Interviewer: An exposed tyrosine sits among the strands of this site on bacterial PhnB, with a leucine and two tryptophans nearby. The PhnB sequence is: MSNDSTESAAGTGGTGGTDSTRTGIAPWLAVSDGQAAVDFYRAAFGAVELYRLDGEDGRPVVAQLAVDGAAFWIQDDPENSPTASMPHGSGGPVRMILTVADPDRLFGQAVAAGATTIAEVHEDHGWRVGRVADPSGHHWEISRQTGSDA

The starting design, a 66-residue minibinder, is: GLTREEYRELLQRAYRSYRRRTTDPEARREFKSIVIAFSRKIVDGAASQRGLRRILRMAGLDIPLR

Folding the sequences together gives this model.
Amino acid sequence: MSNDSTESAAGTGGTGGTDSTRTGIAPWLAVSDGQAAVDFYRAAFGAVELYRLDGEDGRPVVAQLAVDGAAFWIQDDPENSPTASMPHGSGGPVRMILTVADPDRLFGQAVAAGATTIAEVHEDHGWRVGRVADPSGHHWEISRQTGSDA
Amino acid sequence: GLTREEYRELLQRAYRSYRRRTTDPEARREFKSIVIAFSRKIVDGAASQRGLRRILRMAGLDIPLR
Repeated sequence: MSNDSTESAAGTGGTGGTDSTRTGIAPWLAVSDGQAAVDFYRAAFGAVELYRLDGEDGRPVVAQLAVDGAAFWIQDDPENSPTASMPHGSGGPVRMILTVADPDRLFGQAVAAGATTIAEVHEDHGWRVGRVADPSGHHWEISRQTGSDA
Repeated sequence: GLTREEYRELLQRAYRSYRRRTTDPEARREFKSIVIAFSRKIVDGAASQRGLRRILRMAGLDIPLR
């Protein structure tokens, strides 16, 4: 049996021995408006839609999106989104970390797409980092290592 | 067997049908959770016709599957 450790990425996929489970962690975000959230993540982060299931009005109930191959799920669930359920401005107990090649550009795209600035892009202990809140209230740190402690 | 798109389409029909027949908020939330769990199976390539038939029946649909 050639169930080699590499089920991920472009591996042989789906063909293995009896246990092909690979441990992973992926976000599942409750969003305040499914269609608006899809539109935002596409415009802000260049997300591509991998899967979508629509409700009776043609708006997404659930979708899987990916930013540069990194997948996450969103669910239309306004009552449980941070704007409805968390203290003002907090974004909830989980902060998304989005590591990208050009945080200044992506930060600008996110704000132009409707994100709220929480922290402008700046240097922080070997990182170039900014933070935004998306329209559902989730916080995203948009960052890259700079390779220096200066 | 069914393709990923056929699974997705039938699941979407079930979701819409259930919402048309059932207005109780708790029942709707429970069914949405079932639909979401099955969506994960579709994406992972683990969806089964037996699982889909159960969901269709909950939604009041009697659709024969090939």

How do they meet?

Designer: The binder's first helix follows target residues L50 to E56, while its second covers that tyrosine, Y51, and reaches the target's W28 and W73. The structures and verdicts are all computed, with no experiment behind them. Each round makes swaps in the template, meaning the best design so far.

Interviewer: The first round is R16→D/K32→H. What happens?

Designer: Predicted affinity is much lower. Binder R16 hydrogen-bonds to the backbone of target G55 and rests against E56; the short aspartate loses both and brings a negative charge toward an acidic loop. H32 trades lysine's bond to the target's D76 backbone for one to Q75.

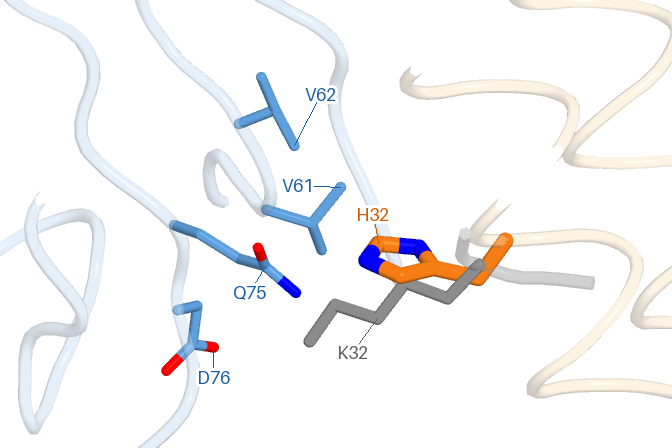
K32→H beside target V61, Q75 and D76, with the old side chain gray, the new one orange and target residues blue. Here and below, any dashes link polar atoms that lie close in one sampled model; the discussion ignores those that don't recur across predictions.

Interviewer: What about R4→L/R8→M/L11→H?

Designer: That is expected to reduce affinity sharply, and no reliable pose emerges. In the template, R4 bonds to the target's L50 backbone, R8 lies against Y51 and L11 against L53. Leucine cannot donate that side-chain hydrogen bond, and histidine is probably a poorer partner for the target's leucine.

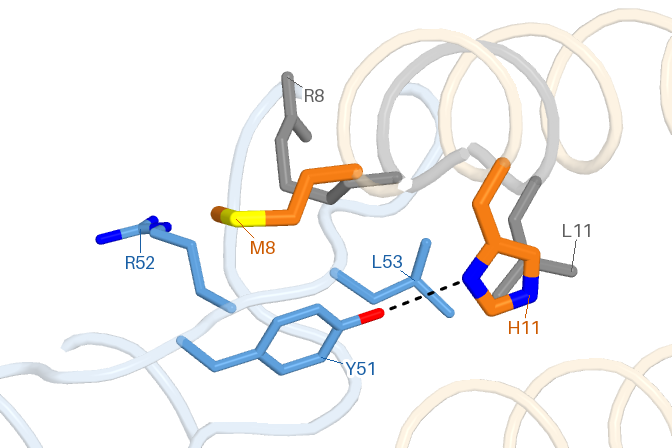
R8→M and L11→H with target Y51, R52 and L53.

Interviewer: And R16→K/R40→M/V43→M?

Designer: Predicted affinity is higher, so this becomes the template. M40 keeps arginine's contacts with target W28 and W73, without the charge. M43 holds target Y51 and W73, as valine does, and also reaches L50. Flexible, nonpolar methionines plausibly suit these rings, though the swaps share the credit. K16 only grazes target G55.

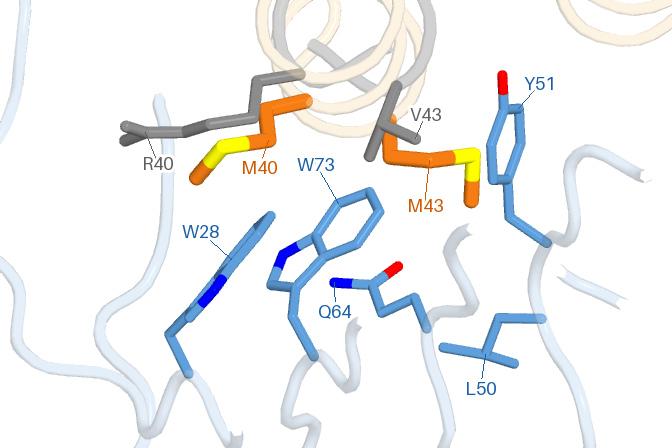
V43→M and R40→M among target W28, L50, Y51 and W73.

Interviewer: How does Q12→K/I42→L fare?

Designer: It is computed to be strongly unfavorable. Binder Q12 lies along target L53 and D54 and bonds to the D54 backbone. Lysine loses the bond and hardly meets either residue, despite a charge opposite to the aspartate's. L42 still touches target Y51, so I suspect position 12 more.

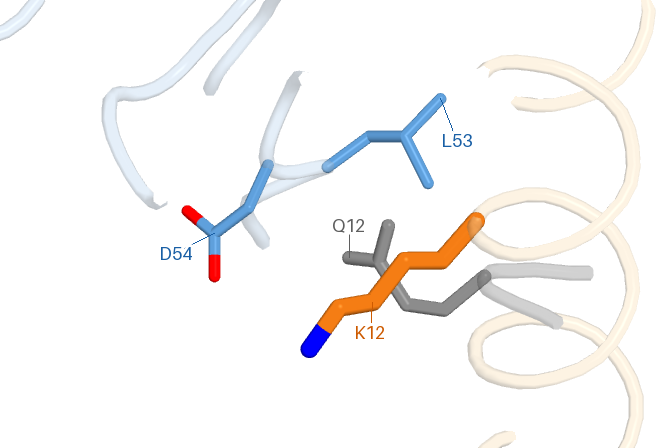
Q12→K next to target L53 and D54.

Interviewer: Next comes R19→L/A46→R.

Designer: The pair is expected to enhance affinity, and both swaps enter the template. L19 gives up a salt bridge to target E56 but nestles against G55 and E56, while binder Y15 gains contact with L53 and D54. Closer packing may outweigh an exposed ion pair. Position 46, in a binder loop, has no lasting target contact before or after, so contacts cannot explain any part it plays.

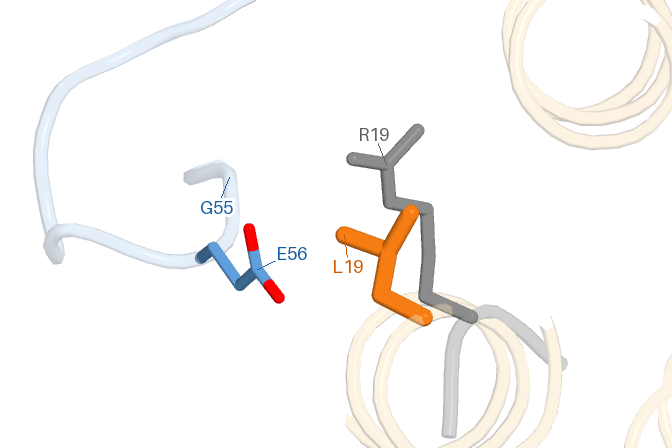
R19→L at target G55 and E56.

Interviewer: What does L11→Q/V35→E do?

Designer: Predicted affinity drops steeply, with no dependable pose. Binder L11 and V35 meet target L53 from different helices. A polar amide and a carboxylate would make poor surroundings for that greasy side chain.

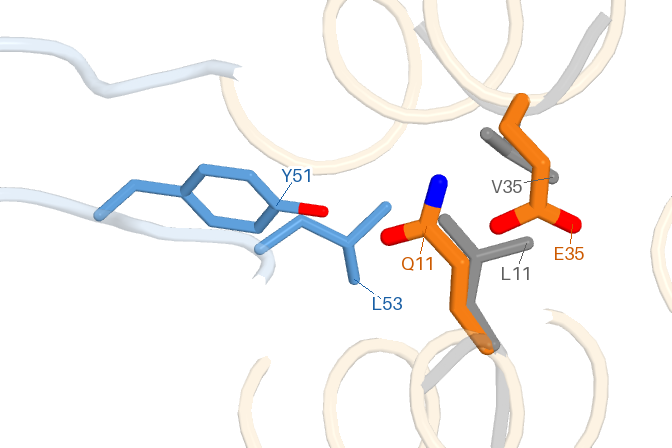
L11→Q and V35→E near target Y51 and L53, with the variant overlaid on the template's pose.

Interviewer: And M40→I/M43→F?

Designer: The change is computed to be highly unfavorable. I40 keeps target W28 but loses W73. F43 touches target Q64 and W73 while giving up L50 and Y51, and binder I42 also leaves Y51. Both replacements are hydrophobic, so shape seems to matter: a branched chain and a rigid ring cannot bend as methionine does.

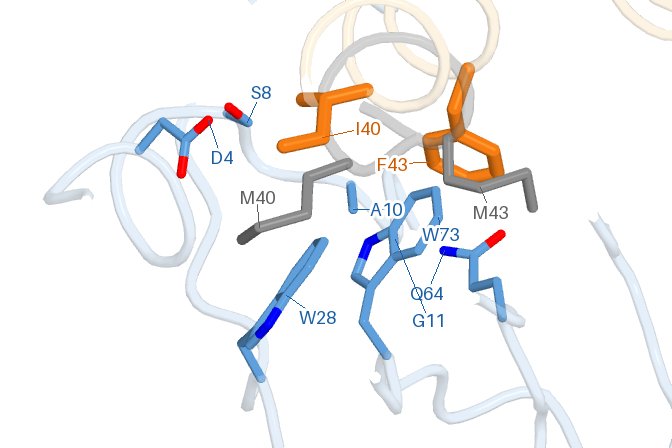
M43→F and M40→I with target W28, Q64 and W73.

Interviewer: Where does K32→N/V35→F lead?

Designer: To much lower predicted affinity and a shifted pose. Asparagine appears too short to replace lysine's contact with target V61 and its bond to the D76 backbone. F35, though larger than valine, only brushes target L53, perhaps because the ring fits that space badly.

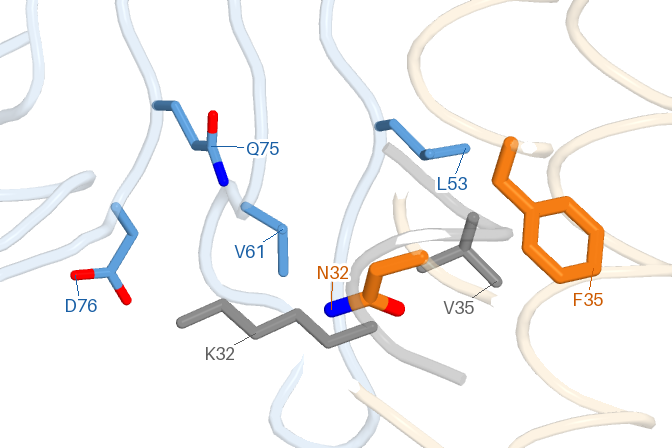
K32→N and V35→F near target L53, V61 and D76.

Interviewer: What of R8→Q/L11→F?

Designer: Those swaps are expected to reduce affinity greatly. Locally, little looks amiss: Q8 keeps target Y51 and adds a bond to the R52 backbone, and F11 still meets L53. But the binder moves, its K32 losing the target's D76 backbone and its I36 losing V62. The bulkier ring may be nudging the second helix out of place.

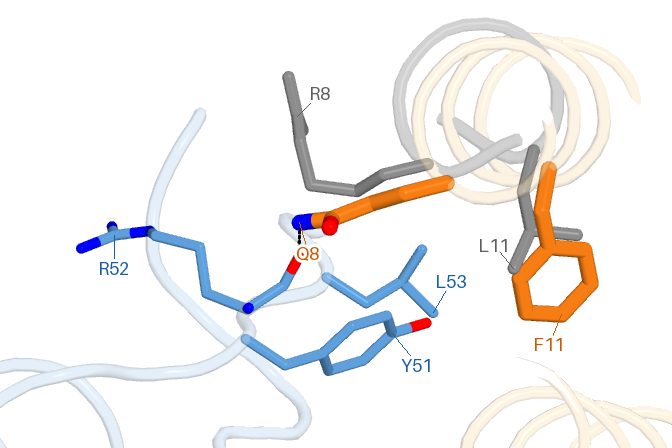
R8→Q and L11→F along target Y51, R52 and L53.

Interviewer: Then K32→Y/S39→M?

Designer: Predicted affinity is far lower, and the pose becomes uncertain. Binder S39 hydrogen-bonds to target Y51 and sits against W73. Methionine lacks its hydroxyl and probably needs more room than there is. Tyrosine also removes the lysine that bonds to the target's D76 backbone, so either swap could be responsible.

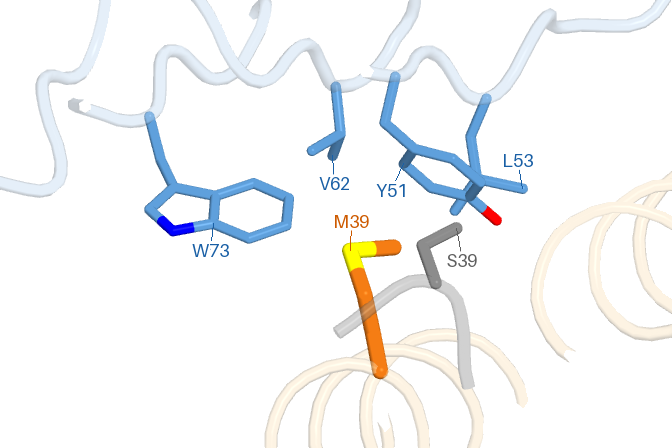
S39→M with target Y51, L53, V62 and W73.

Interviewer: How about Q12→E/L19→R/M43→V?

Designer: That combination is computed to be unfavorable. E12 preserves the bond to the target's D54 backbone but puts like charges close together. R19 restores its bridge to target E56 while leaving G55, and V43 no longer reaches L50. The pose shifts, and the template's own salt bridge, from binder R28 to target E56, disappears.

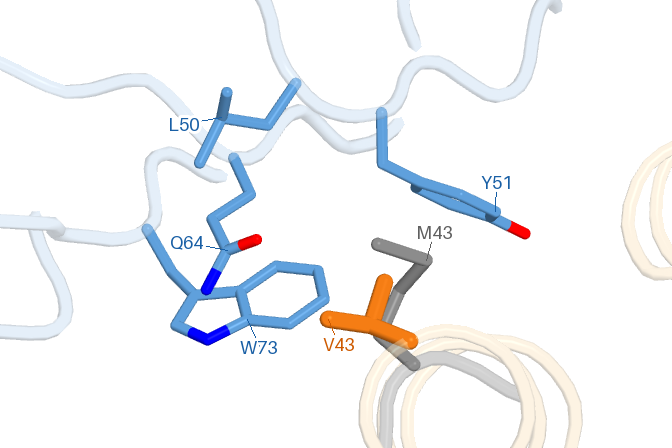
M43→V beside target L50, Y51 and W73.

Interviewer: And Q12→Y/Y15→R/R28→N?

Designer: Affinity is expected to be greatly reduced, and the binder finds no convincing placement. In the template, Y15 spreads over target L53, D54, G55 and V61, flanked by Q12's backbone bond and binder R28's salt bridge. Replacing them together probably undoes the hold on this loop.

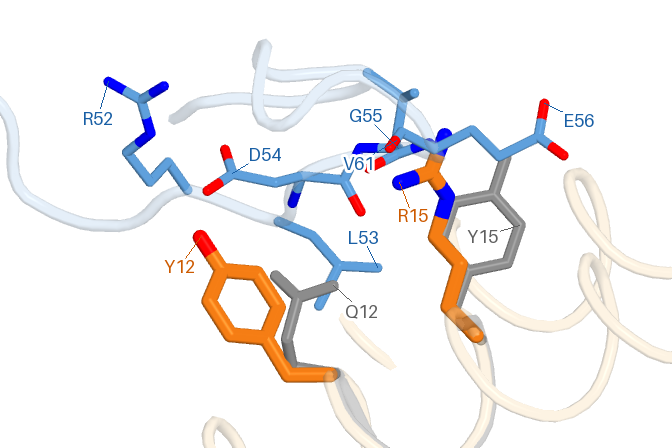
Q12→Y and Y15→R near target L53 to E56 and V61, with the variant superimposed on the template's pose.

Interviewer: What comes of L19→I/I42→V?

Designer: Predicted affinity is lower. I19 keeps target E56 but misses G55, and the shorter V42 scarcely reaches Y51. As the pose moves, binder Y15 and V35 both leave target L53. Even small changes in branching or length seem able to loosen packing elsewhere.

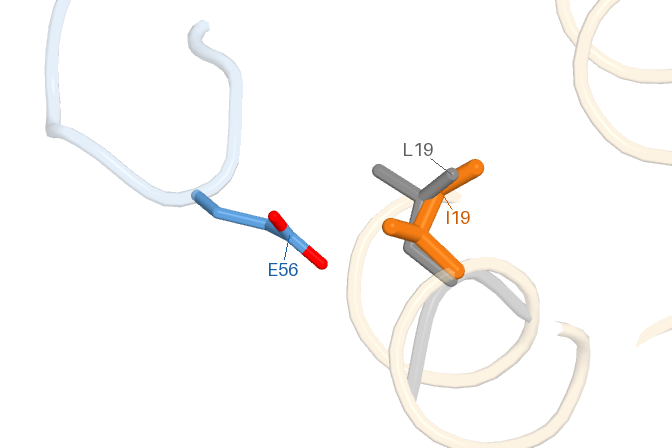
L19→I beside target E56, with the old binder overlaid on the new pose.

Interviewer: What about L11→Y/M40→L?

Designer: The result is computed to be very unfavorable, with no trustworthy pose. Tyrosine brings bulk and a hydroxyl to where L11 meets target L53, and leucine may lack methionine's reach across target W28 and W73. Without a pose, I cannot separate those explanations.

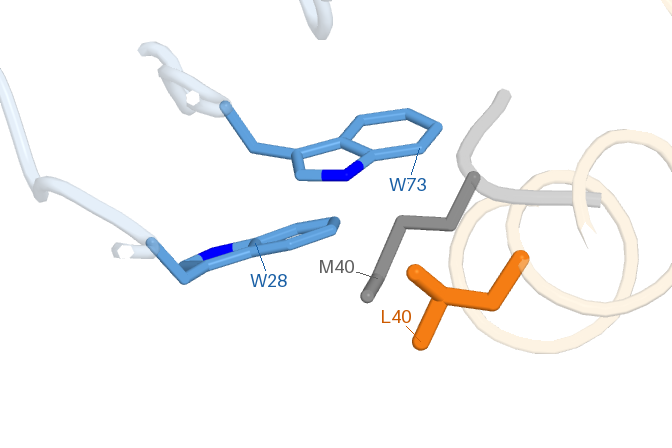
M40→L with target W28 and W73.

Interviewer: And Q12→R/I36→G?

Designer: Predicted affinity falls a long way. R12 keeps target L53 but loses D54 and the backbone bond. Glycine removes the side chain that fills the space by target W28, V62 and Q75, and may weaken the helix too. The shifted binder forms new salt bridges, from its R29 to target E79 and its K32 to D76, but they apparently do not compensate.

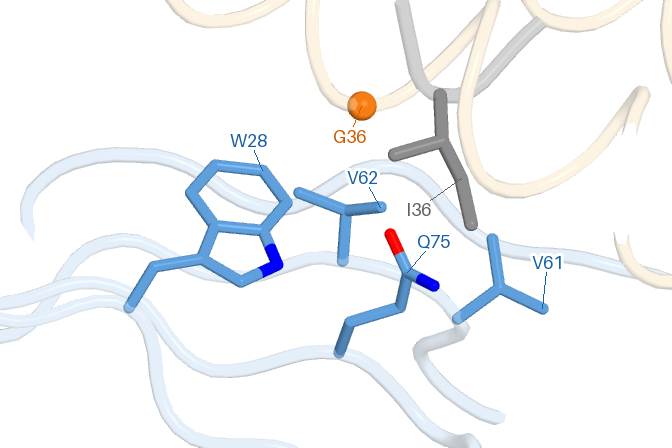
I36→G amid target W28, V62 and Q75.

Interviewer: Now L11→D/R28→N.

Designer: This is expected to reduce affinity severely, and no pose is well supported. Aspartate would put a charge against target L53, while asparagine cannot keep binder R28's salt bridge to target E56. Histidine, glutamine, tyrosine and aspartate at position 11 all accompany a lost pose, which suggests a need for nonpolar contact, although none appears alone.

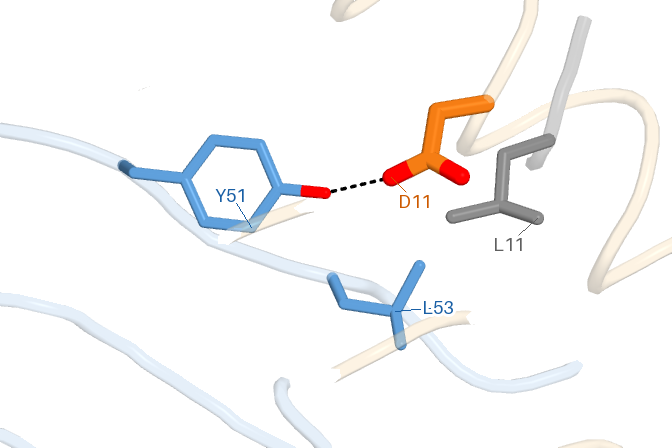
L11→D near target Y51 and L53.

Interviewer: How does Y15→L/I42→R turn out?

Designer: Predicted affinity goes down. L15 retains target L53 and V61 but not D54 and G55, which tyrosine's broader face covers. R42 leaves target Y51 without finding a steady partner. The pose shifts, and binder K32 loses its backbone bond and V35 its contact with target L53.

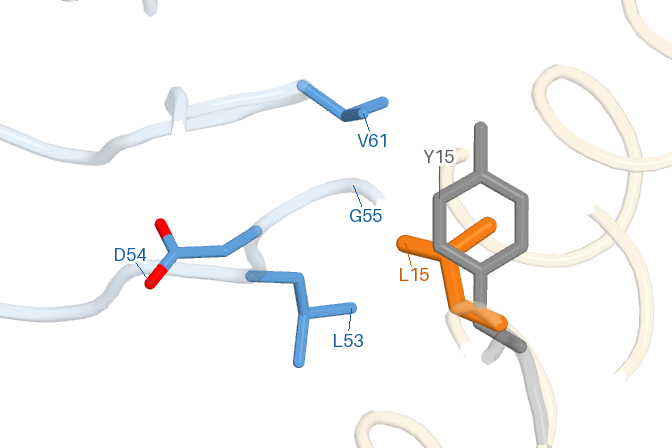
Y15→L with target L53, D54, G55 and V61.

Interviewer: And L19→R/M40→R/M43→V?

Designer: Restoring those starting residues is computed to be markedly unfavorable. R19 bridges to target E56 again, but the pose moves and binder Y15 loses L53 and D54. V43 gives up target L50, while R40 still touches W28 and W73. The earlier round with R19 and V43 keeps M40 and suffers less, hinting that these rings prefer an uncharged partner, though that round also changes position 12.

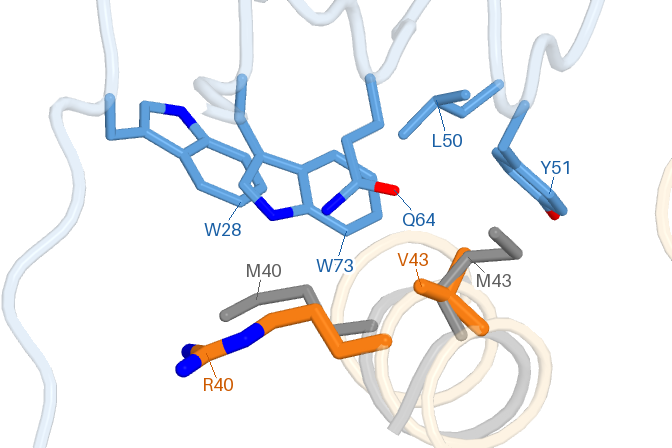
M43→V and M40→R among target W28, L50, Y51 and W73.

Interviewer: What about Y15→L/I36→R/M43→L?

Designer: The set is expected to reduce affinity. L15 again misses target D54 and G55, and L43 falls short of L50. R36 keeps isoleucine's contacts with target W28, V62 and Q75, so lost packing there is not the obvious cause. In the shifted pose, binder V35 leaves target L53, I42 leaves Y51, and K32 loses its backbone bond.

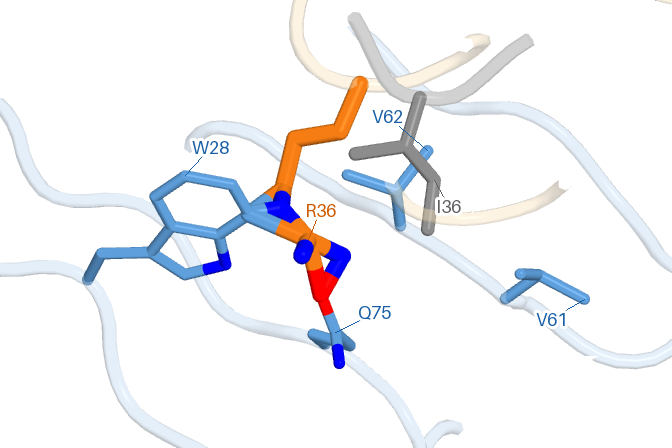
I36→R beside target W28, V62 and Q75.

Interviewer: Which design comes out best overall?

Designer: The template carrying R16→K/R19→L/R40→M/V43→M/A46→R. Its modelled interface is confident, and its predicted affinity is much higher than the starting design's. Its sequence is: GLTREEYRELLQRAYKSYLRRTTDPEARREFKSIVIAFSMKIMDGRASQRGLRRILRMAGLDIPLR

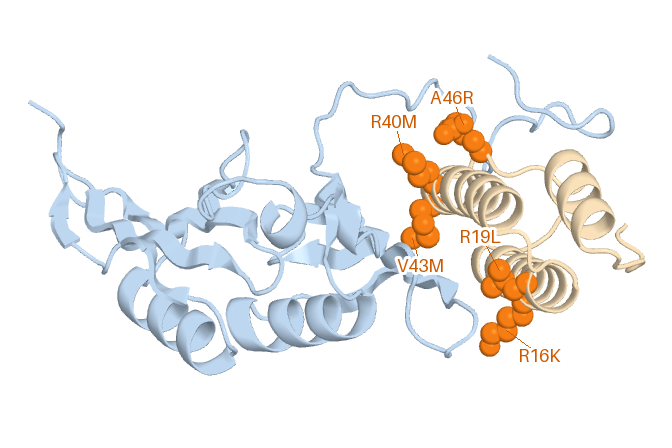
The whole final complex, with the target pale blue, the binder pale orange and side chains that differ from the start as orange spheres.

Interviewer: So what does this target want from a binder?

Designer: The predictions favor close nonpolar packing with a few well-placed polar contacts, though grouped swaps make each preference an inference. Around target L53, they favor binder L11 and V35, with Y15's broad ring extending to the loop and L19 against G55 and E56. Over target W28, Y51 and W73, they favor flexible methionines at binder positions 40 and 43, supported by I36 and I42, with a small, hydrogen-bonding serine at 39. Binder Q12 and K32 supply bonds to the target backbone, and R28 pairs with target E56.

They disfavor polar or bulky replacements at binder positions 11 and 35, glycine at 36, branched or rigid substitutes for the methionines, and extra negative charge near target D54. They also argue against gaining a salt bridge at the expense of packing.